Engineer: How does a nanobody grip a surface where acidic side chains sit beside aromatic rings and a lysine? That is the problem on this glutaredoxin domain-containing protein.

The target sequence is: MTFQITVYSKSACPQCDSAKKLLQSRSLPFEEIKIDDEAERLAFYAKCGPSVRQMPQIFINNQRVGGLAGLQAALAQISQ

The starting nanobody is: EVQLVESGGGLVQPGGSLTLSCAASGSISNFDVMAWYRQAPGKKRELVAGILSDGDTDYMDSVKGRFTISRDNAKNSVYLQMNSLRAEDTAVYYCTASIMLGILSPIRNYWGQGTLVTVSS

Predicted structure:
Amino acid sequence: MTFQITVYSKSACPQCDSAKKLLQSRSLPFEEIKIDDEAERLAFYAKCGPSVRQMPQIFINNQRVGGLAGLQAALAQISQ
Amino acid sequence: EVQLVESGGGLVQPGGSLTLSCAASGSISNFDVMAWYRQAPGKKRELVAGILSDGDTDYMDSVKGRFTISRDNAKNSVYLQMNSLRAEDTAVYYCTASIMLGILSPIRNYWGQGTLVTVSS
């Protein structure tokens, strides 16, 4: 069973750093896509949903699990 | 291909007004975001204002209440009304348009060549 994980992030983002560290601590490989341009981030947020305005945004098997809290919840489900 | 053409820059006195216009032409007509950036001499380029296809807006703090961004989706155009201009608003202003065709797709970002705004006595 293989998890395909993508972390959308930006610079100067403590929650992005925490999400990456969490994945690394679980030995879960991921692709990081950093979006530092503000207009590009707005375009990305629009595709994620009308309430999405923060980084990180994490995708597991092409489905958005949300930010750091969503990742934590998703990983808790997998360990059970 | 996509081309962005800005117009409306010029020389204006402090307290004056200008309207910047930008039309996008080419194969893409449904941009997720249209925006204005500016770059003053010796400074990093900064986002001035952005507007989503649904009309939601975002402004840098120093221009709130003075600048208004709007867009005409049918004309694939974006506008920046600049009122109460100050010397620190002097910069080259760049129109941008960004689209993400689907989630997990690369973001495509297009830039105009810029229009100079000079605010001087």

Analyst: Every structure and binding outcome here is computed, with no measurement behind it. Numbering is sequential along each chain, not by an antibody scheme. Initially, the binder's CDR3 loop covers target Phe44, Phe59 and Glu40, while CDR1 and the framework meet the helix running from target Glu38 to Cys48.

Engineer: What does M100Y do in CDR3?

Analyst: Predicted affinity falls sharply. Binder Met100 lies against target Phe44 and Lys47, its backbone hydrogen-bonding to that lysine. Tyrosine yields no reliable complex; perhaps its rigid ring cannot fit where flexible methionine does.

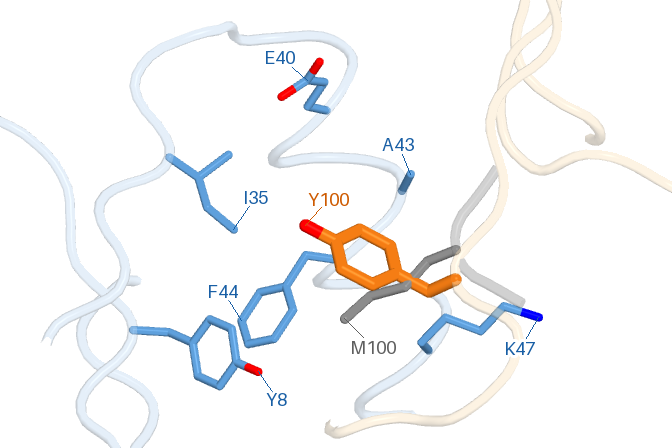
M100Y, with the old side chain gray, the new orange, and target residues including Phe44 and Lys47 blue. Only one of the repeated predictions is pictured each time, with dashes for its possible hydrogen bonds; the text follows the consensus of the predictions, so the two can differ.

Engineer: And A35G in CDR1, with L52R and D58Q in CDR2?

Analyst: They lower predicted affinity. The original residues only graze the target. Binder Arg52 adds hydrogen bonds to the backbone of target Gly49 and Val52, and Gln58 to target Glu38, while Gly35 has no lasting contact. Binder Leu104 trades packing against target Phe59 for a backbone bond to Tyr8. The new bonds may not repay the cost of displacing water.

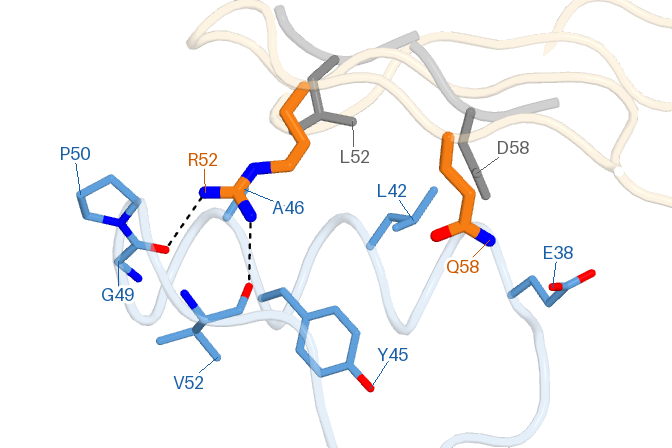
L52R and D58Q near target Glu38, Gly49 and Val52.

Engineer: What about D32S in CDR1, plus S98M and N109S in CDR3?

Analyst: Predicted affinity falls. Binder Met98 gains packing against target Ala39 and Glu40, but Asp32's salt bridge to target Lys47 and Asn109's hydrogen bond to target Glu40 disappear. Those losses plausibly outweigh the gain.

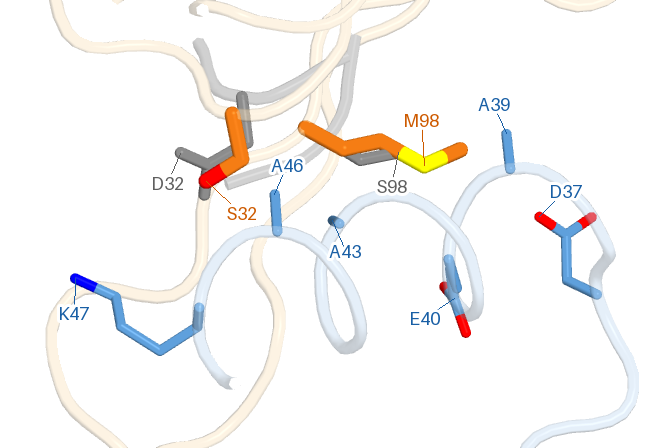
S98M and D32S beside target Ala39, Glu40 and Lys47.

Engineer: How do V33M, D58F and I103V fare?

Analyst: There is a steep fall in predicted affinity. In CDR1, Val33 touches target Leu42 and Ala43; in CDR3, Ile103 meets target Phe44, Lys47, Cys48 and Phe59. Resizing them may spoil the fit, but no dependable structure emerges to show it.

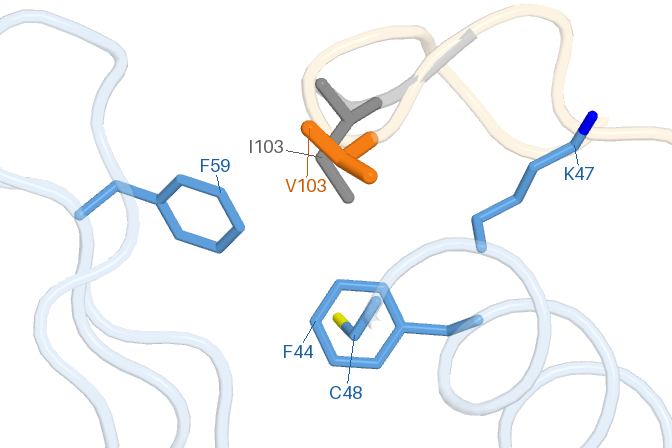
I103V with target Phe44, Lys47, Cys48 and Phe59.

Engineer: Suppose the changes are V33N, D58T and S98D?

Analyst: Predicted affinity drops far, and the binder's placement becomes uncertain. Asparagine makes a nonpolar contact polar, and binder Asp98 could repel target Glu40.

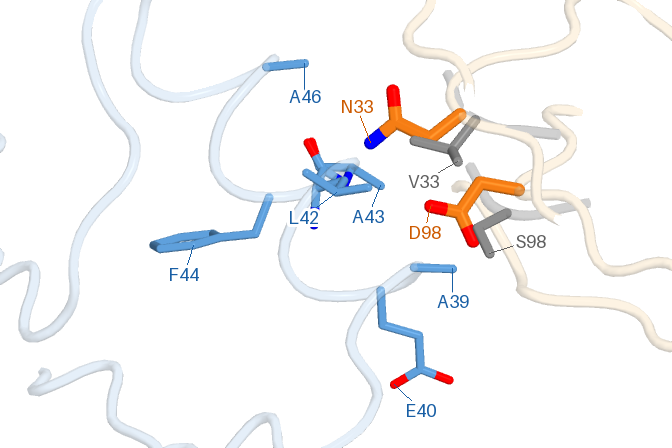
V33N and S98D overlaid on the earlier pose, near target Glu40 and Leu42.

Engineer: And M100D alone?

Analyst: Predicted affinity plunges, with no trustworthy binding geometry. Short, charged aspartate probably cannot replace methionine against target Phe44, even with Lys47 nearby.

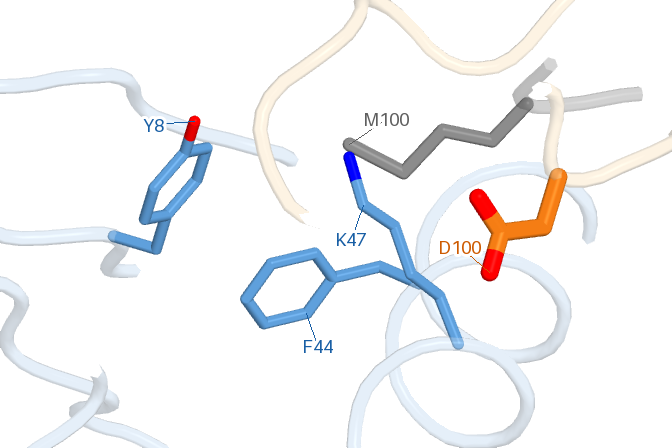
M100D beside target Tyr8, Phe44 and Lys47.

Engineer: What follows from V33S, S98G and I107L?

Analyst: A large fall in predicted affinity. The binder shifts: Ser33 hydrogen-bonds to target Ser51, and CDR3 position 107 leaves target Ile35 and Glu40 for Arg64 and Val65. Hydrogen bonds from binder Tyr37 to target Asp37 and binder Asn109 to target Glu40 vanish, apparently without adequate compensation.

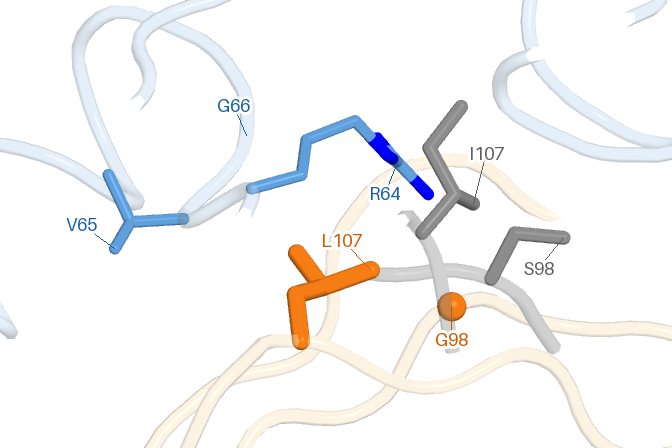
I107L and S98G near target Arg64 and Val65, with the old binder overlaid on the new pose.

Engineer: What does I107F do by itself?

Analyst: It lowers predicted affinity. The ring keeps target Ile35 and Glu40 and adds Ala43 and Phe44. However, binder Leu104 loses target Phe59 while gaining a backbone bond to Tyr8, suggesting that the bulk disturbs the loop.

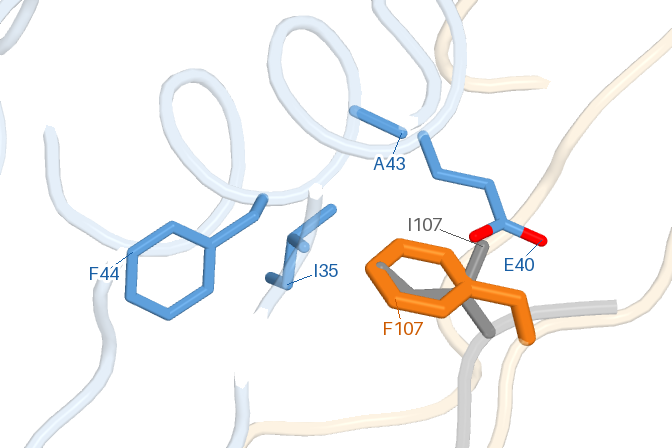
I107F among target Ile35, Glu40, Ala43 and Phe44.

Engineer: How about L52N, L101F and N109Y?

Analyst: This candidate's predicted affinity falls steeply. Binder Leu52 and Leu101 are peripheral, whereas Asn109 hydrogen-bonds to target Glu40. Losing that bond may matter, but the complex is too uncertain to tell.

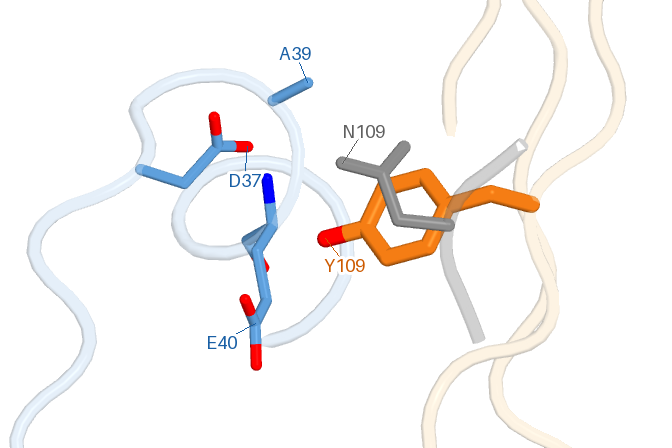
N109Y near target Asp37, Ala39 and Glu40.

Engineer: And D32Y, I103E and I107H?

Analyst: Predicted affinity is much lower, with no settled placement. The binder gives up the charge that pairs with target Lys47 and swaps two isoleucines for more polar residues. Burying glutamate against target Phe44 and Phe59 would probably be costly.

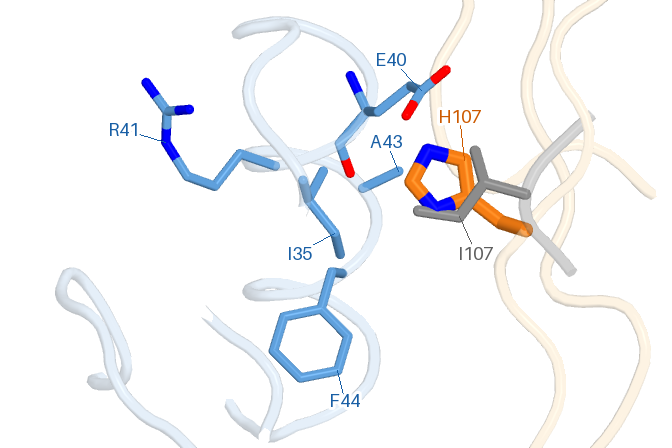
I107H beside target Ile35, Glu40 and Phe44.

Engineer: What happens with V33Y, S98R and L104A?

Analyst: Predicted affinity falls heavily. Binder Leu104 spans target Thr6, Tyr8, Phe59 and Asn62, a reach alanine lacks, while tyrosine and arginine might crowd the target helix. No reliable structure separates these possibilities.

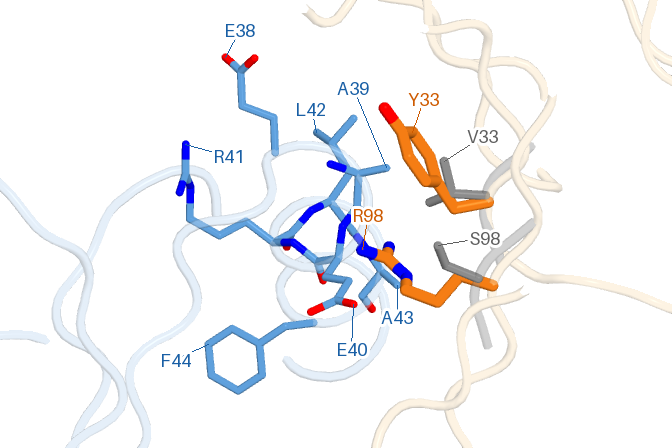
S98R and V33Y overlaid on the earlier pose, near target Glu40, Leu42 and Ala43.

Engineer: And D32P, V33F and M100W?

Analyst: They sharply reduce predicted affinity and leave the docking unresolved. Proline cannot form the salt bridge to target Lys47, and both aromatic side chains may be too bulky against the helix.

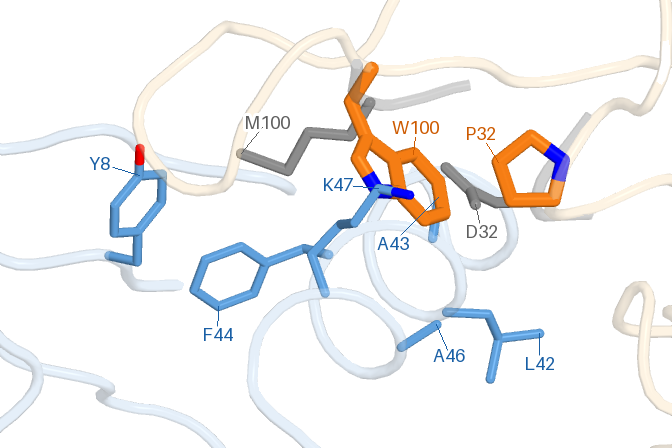
M100W and D32P overlaid on the earlier pose, near target Phe44 and Lys47.

Engineer: What about I107V?

Analyst: Predicted affinity falls. One carbon shorter, valine still touches target Glu40 but loses Ile35. Since phenylalanine also fares worse, isoleucine seems well sized here.

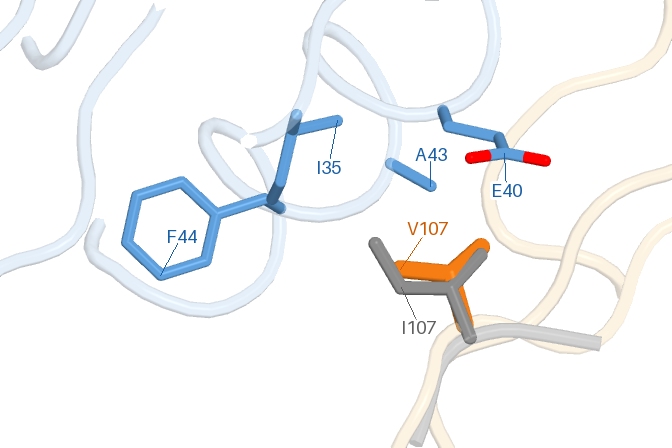
I107V with target Ile35 and Glu40.

Engineer: What comes of L52Y, I103V and I107N?

Analyst: Predicted affinity falls a long way, and the binder cannot be placed reliably. Binder Leu52 only skims target Leu42 and Ala46, but the two isoleucines cover target Phe44, Phe59 and Ile35. Shortening one and making the other polar may weaken that nonpolar fit, though no single change can be blamed.

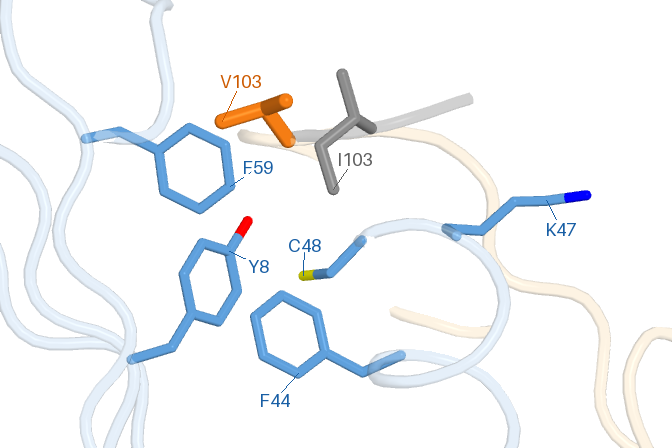
I103V overlaid on the earlier pose, near target Phe44, Lys47, Cys48 and Phe59.

Engineer: And S98V?

Analyst: Predicted affinity rises, and this candidate replaces the starting design as the current lead. Binder Ser98 only brushes target Ala39, Glu40 and Ala43; valine nestles against them. Its small branched side chain probably fills space over the alanine methyl groups.

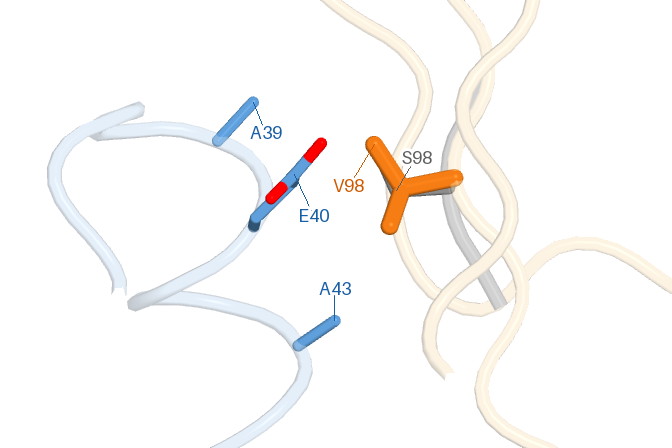
S98V beside target Ala39, Glu40 and Ala43.

Engineer: What do G102A, I103R and I107V do to that lead?

Analyst: Predicted affinity falls sharply. Binder Arg103 abandons isoleucine's contacts around target Phe44 and Phe59, merely skimming Tyr8 and Asn62. Binder Val107 loses target Ile35, Ala102 makes no steady contact, and Met100's backbone bond to target Lys47 disappears. A charge seems poorly suited to that aromatic patch, though its effect is not isolated.

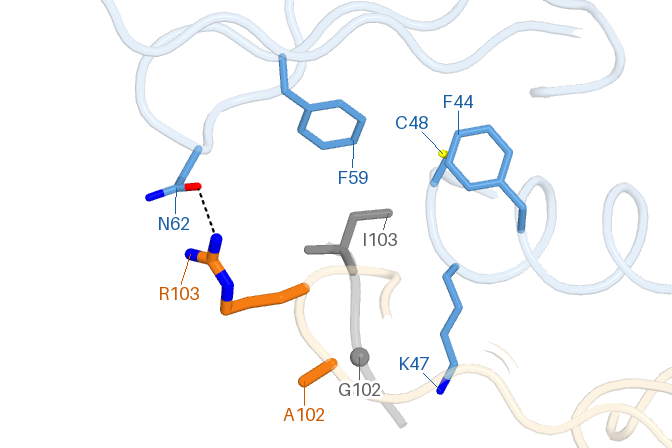
I103R and G102A near target Phe44, Lys47 and Phe59.

Engineer: How do D58K, G102A and L104F fare?

Analyst: They raise predicted affinity and join S98V in the current lead. Binder Phe104 keeps leucine's contacts with target Thr6, Tyr8, Phe59 and Asn62, adding a backbone hydrogen bond to Tyr8. Binder Lys58 now rests against target Leu42, while Ala102, like glycine, just grazes target Lys47. Aromatic packing may help, as may removing negative charge near target Glu38; neither can be credited alone.

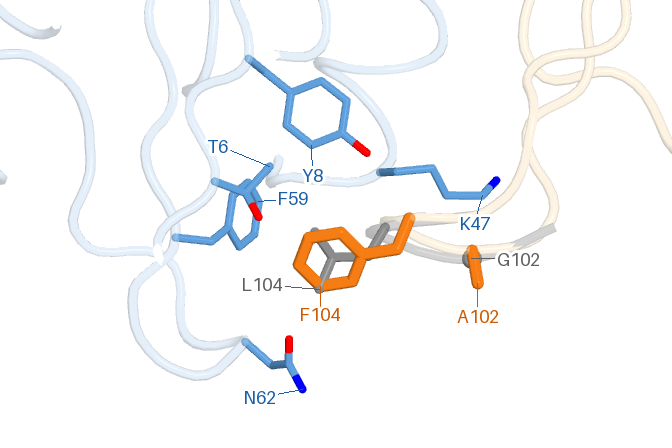
L104F and G102A with target Tyr8, Lys47 and Phe59.

Engineer: And V98F, I103F and N109Y?

Analyst: Predicted affinity falls, so the current lead stays. Binder Phe98 loses target Ala43, and Tyr109 loses asparagine's hydrogen bonds to target Asp37 and Glu40. Binder Phe103 adds target Cys48, and salt bridges form from binder Asp56 to target Arg53 and binder Lys58 to target Glu38, apparently too little to compensate.

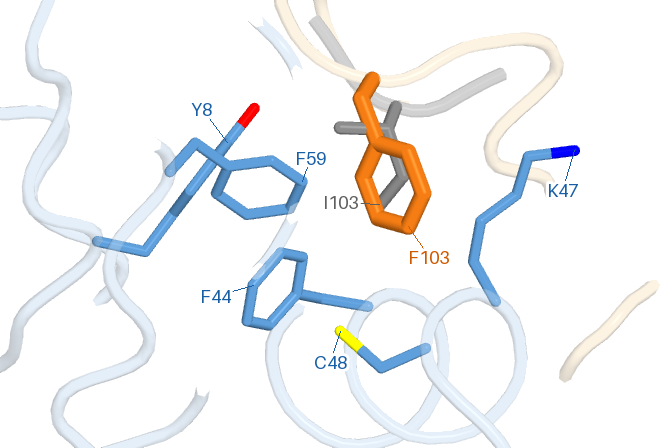
I103F among target Phe44, Cys48 and Phe59.

Engineer: Which design comes out best?

Analyst: The one carrying D58K, S98V, G102A and L104F, with a confidently modelled interface and predicted affinity far above the start.

Its sequence is: EVQLVESGGGLVQPGGSLTLSCAASGSISNFDVMAWYRQAPGKKRELVAGILSDGDTKYMDSVKGRFTISRDNAKNSVYLQMNSLRAEDTAVYYCTAVIMLAIFSPIRNYWGQGTLVTVSS

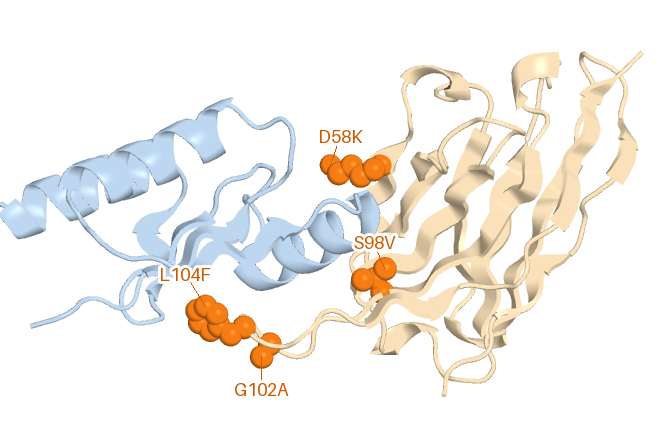
The whole complex, with the target pale blue, the binder pale orange and changed side chains as orange spheres.

Engineer: What does this target want from a binder?

Analyst: The predictions favor a closely fitted, nonpolar CDR3: small Val98 over the helix, flexible Met100 and branched Ile103 against target Phe44, aromatic Phe104 on the strands, and Ile107 reaching target Ile35. Around it, they favor compact binder Val33 and retained polar partners: Asp32 for target Lys47, and Tyr37 and Asn109 for the target's acidic Asp37 and Glu40 region. They disfavor tyrosine or aspartate at binder position 100 and resizing 107. Combined changes also argue, less directly, against charge at 103 and bulk at 33 or 98. Extra contacts alone do not ensure higher predicted affinity when established ones are lost.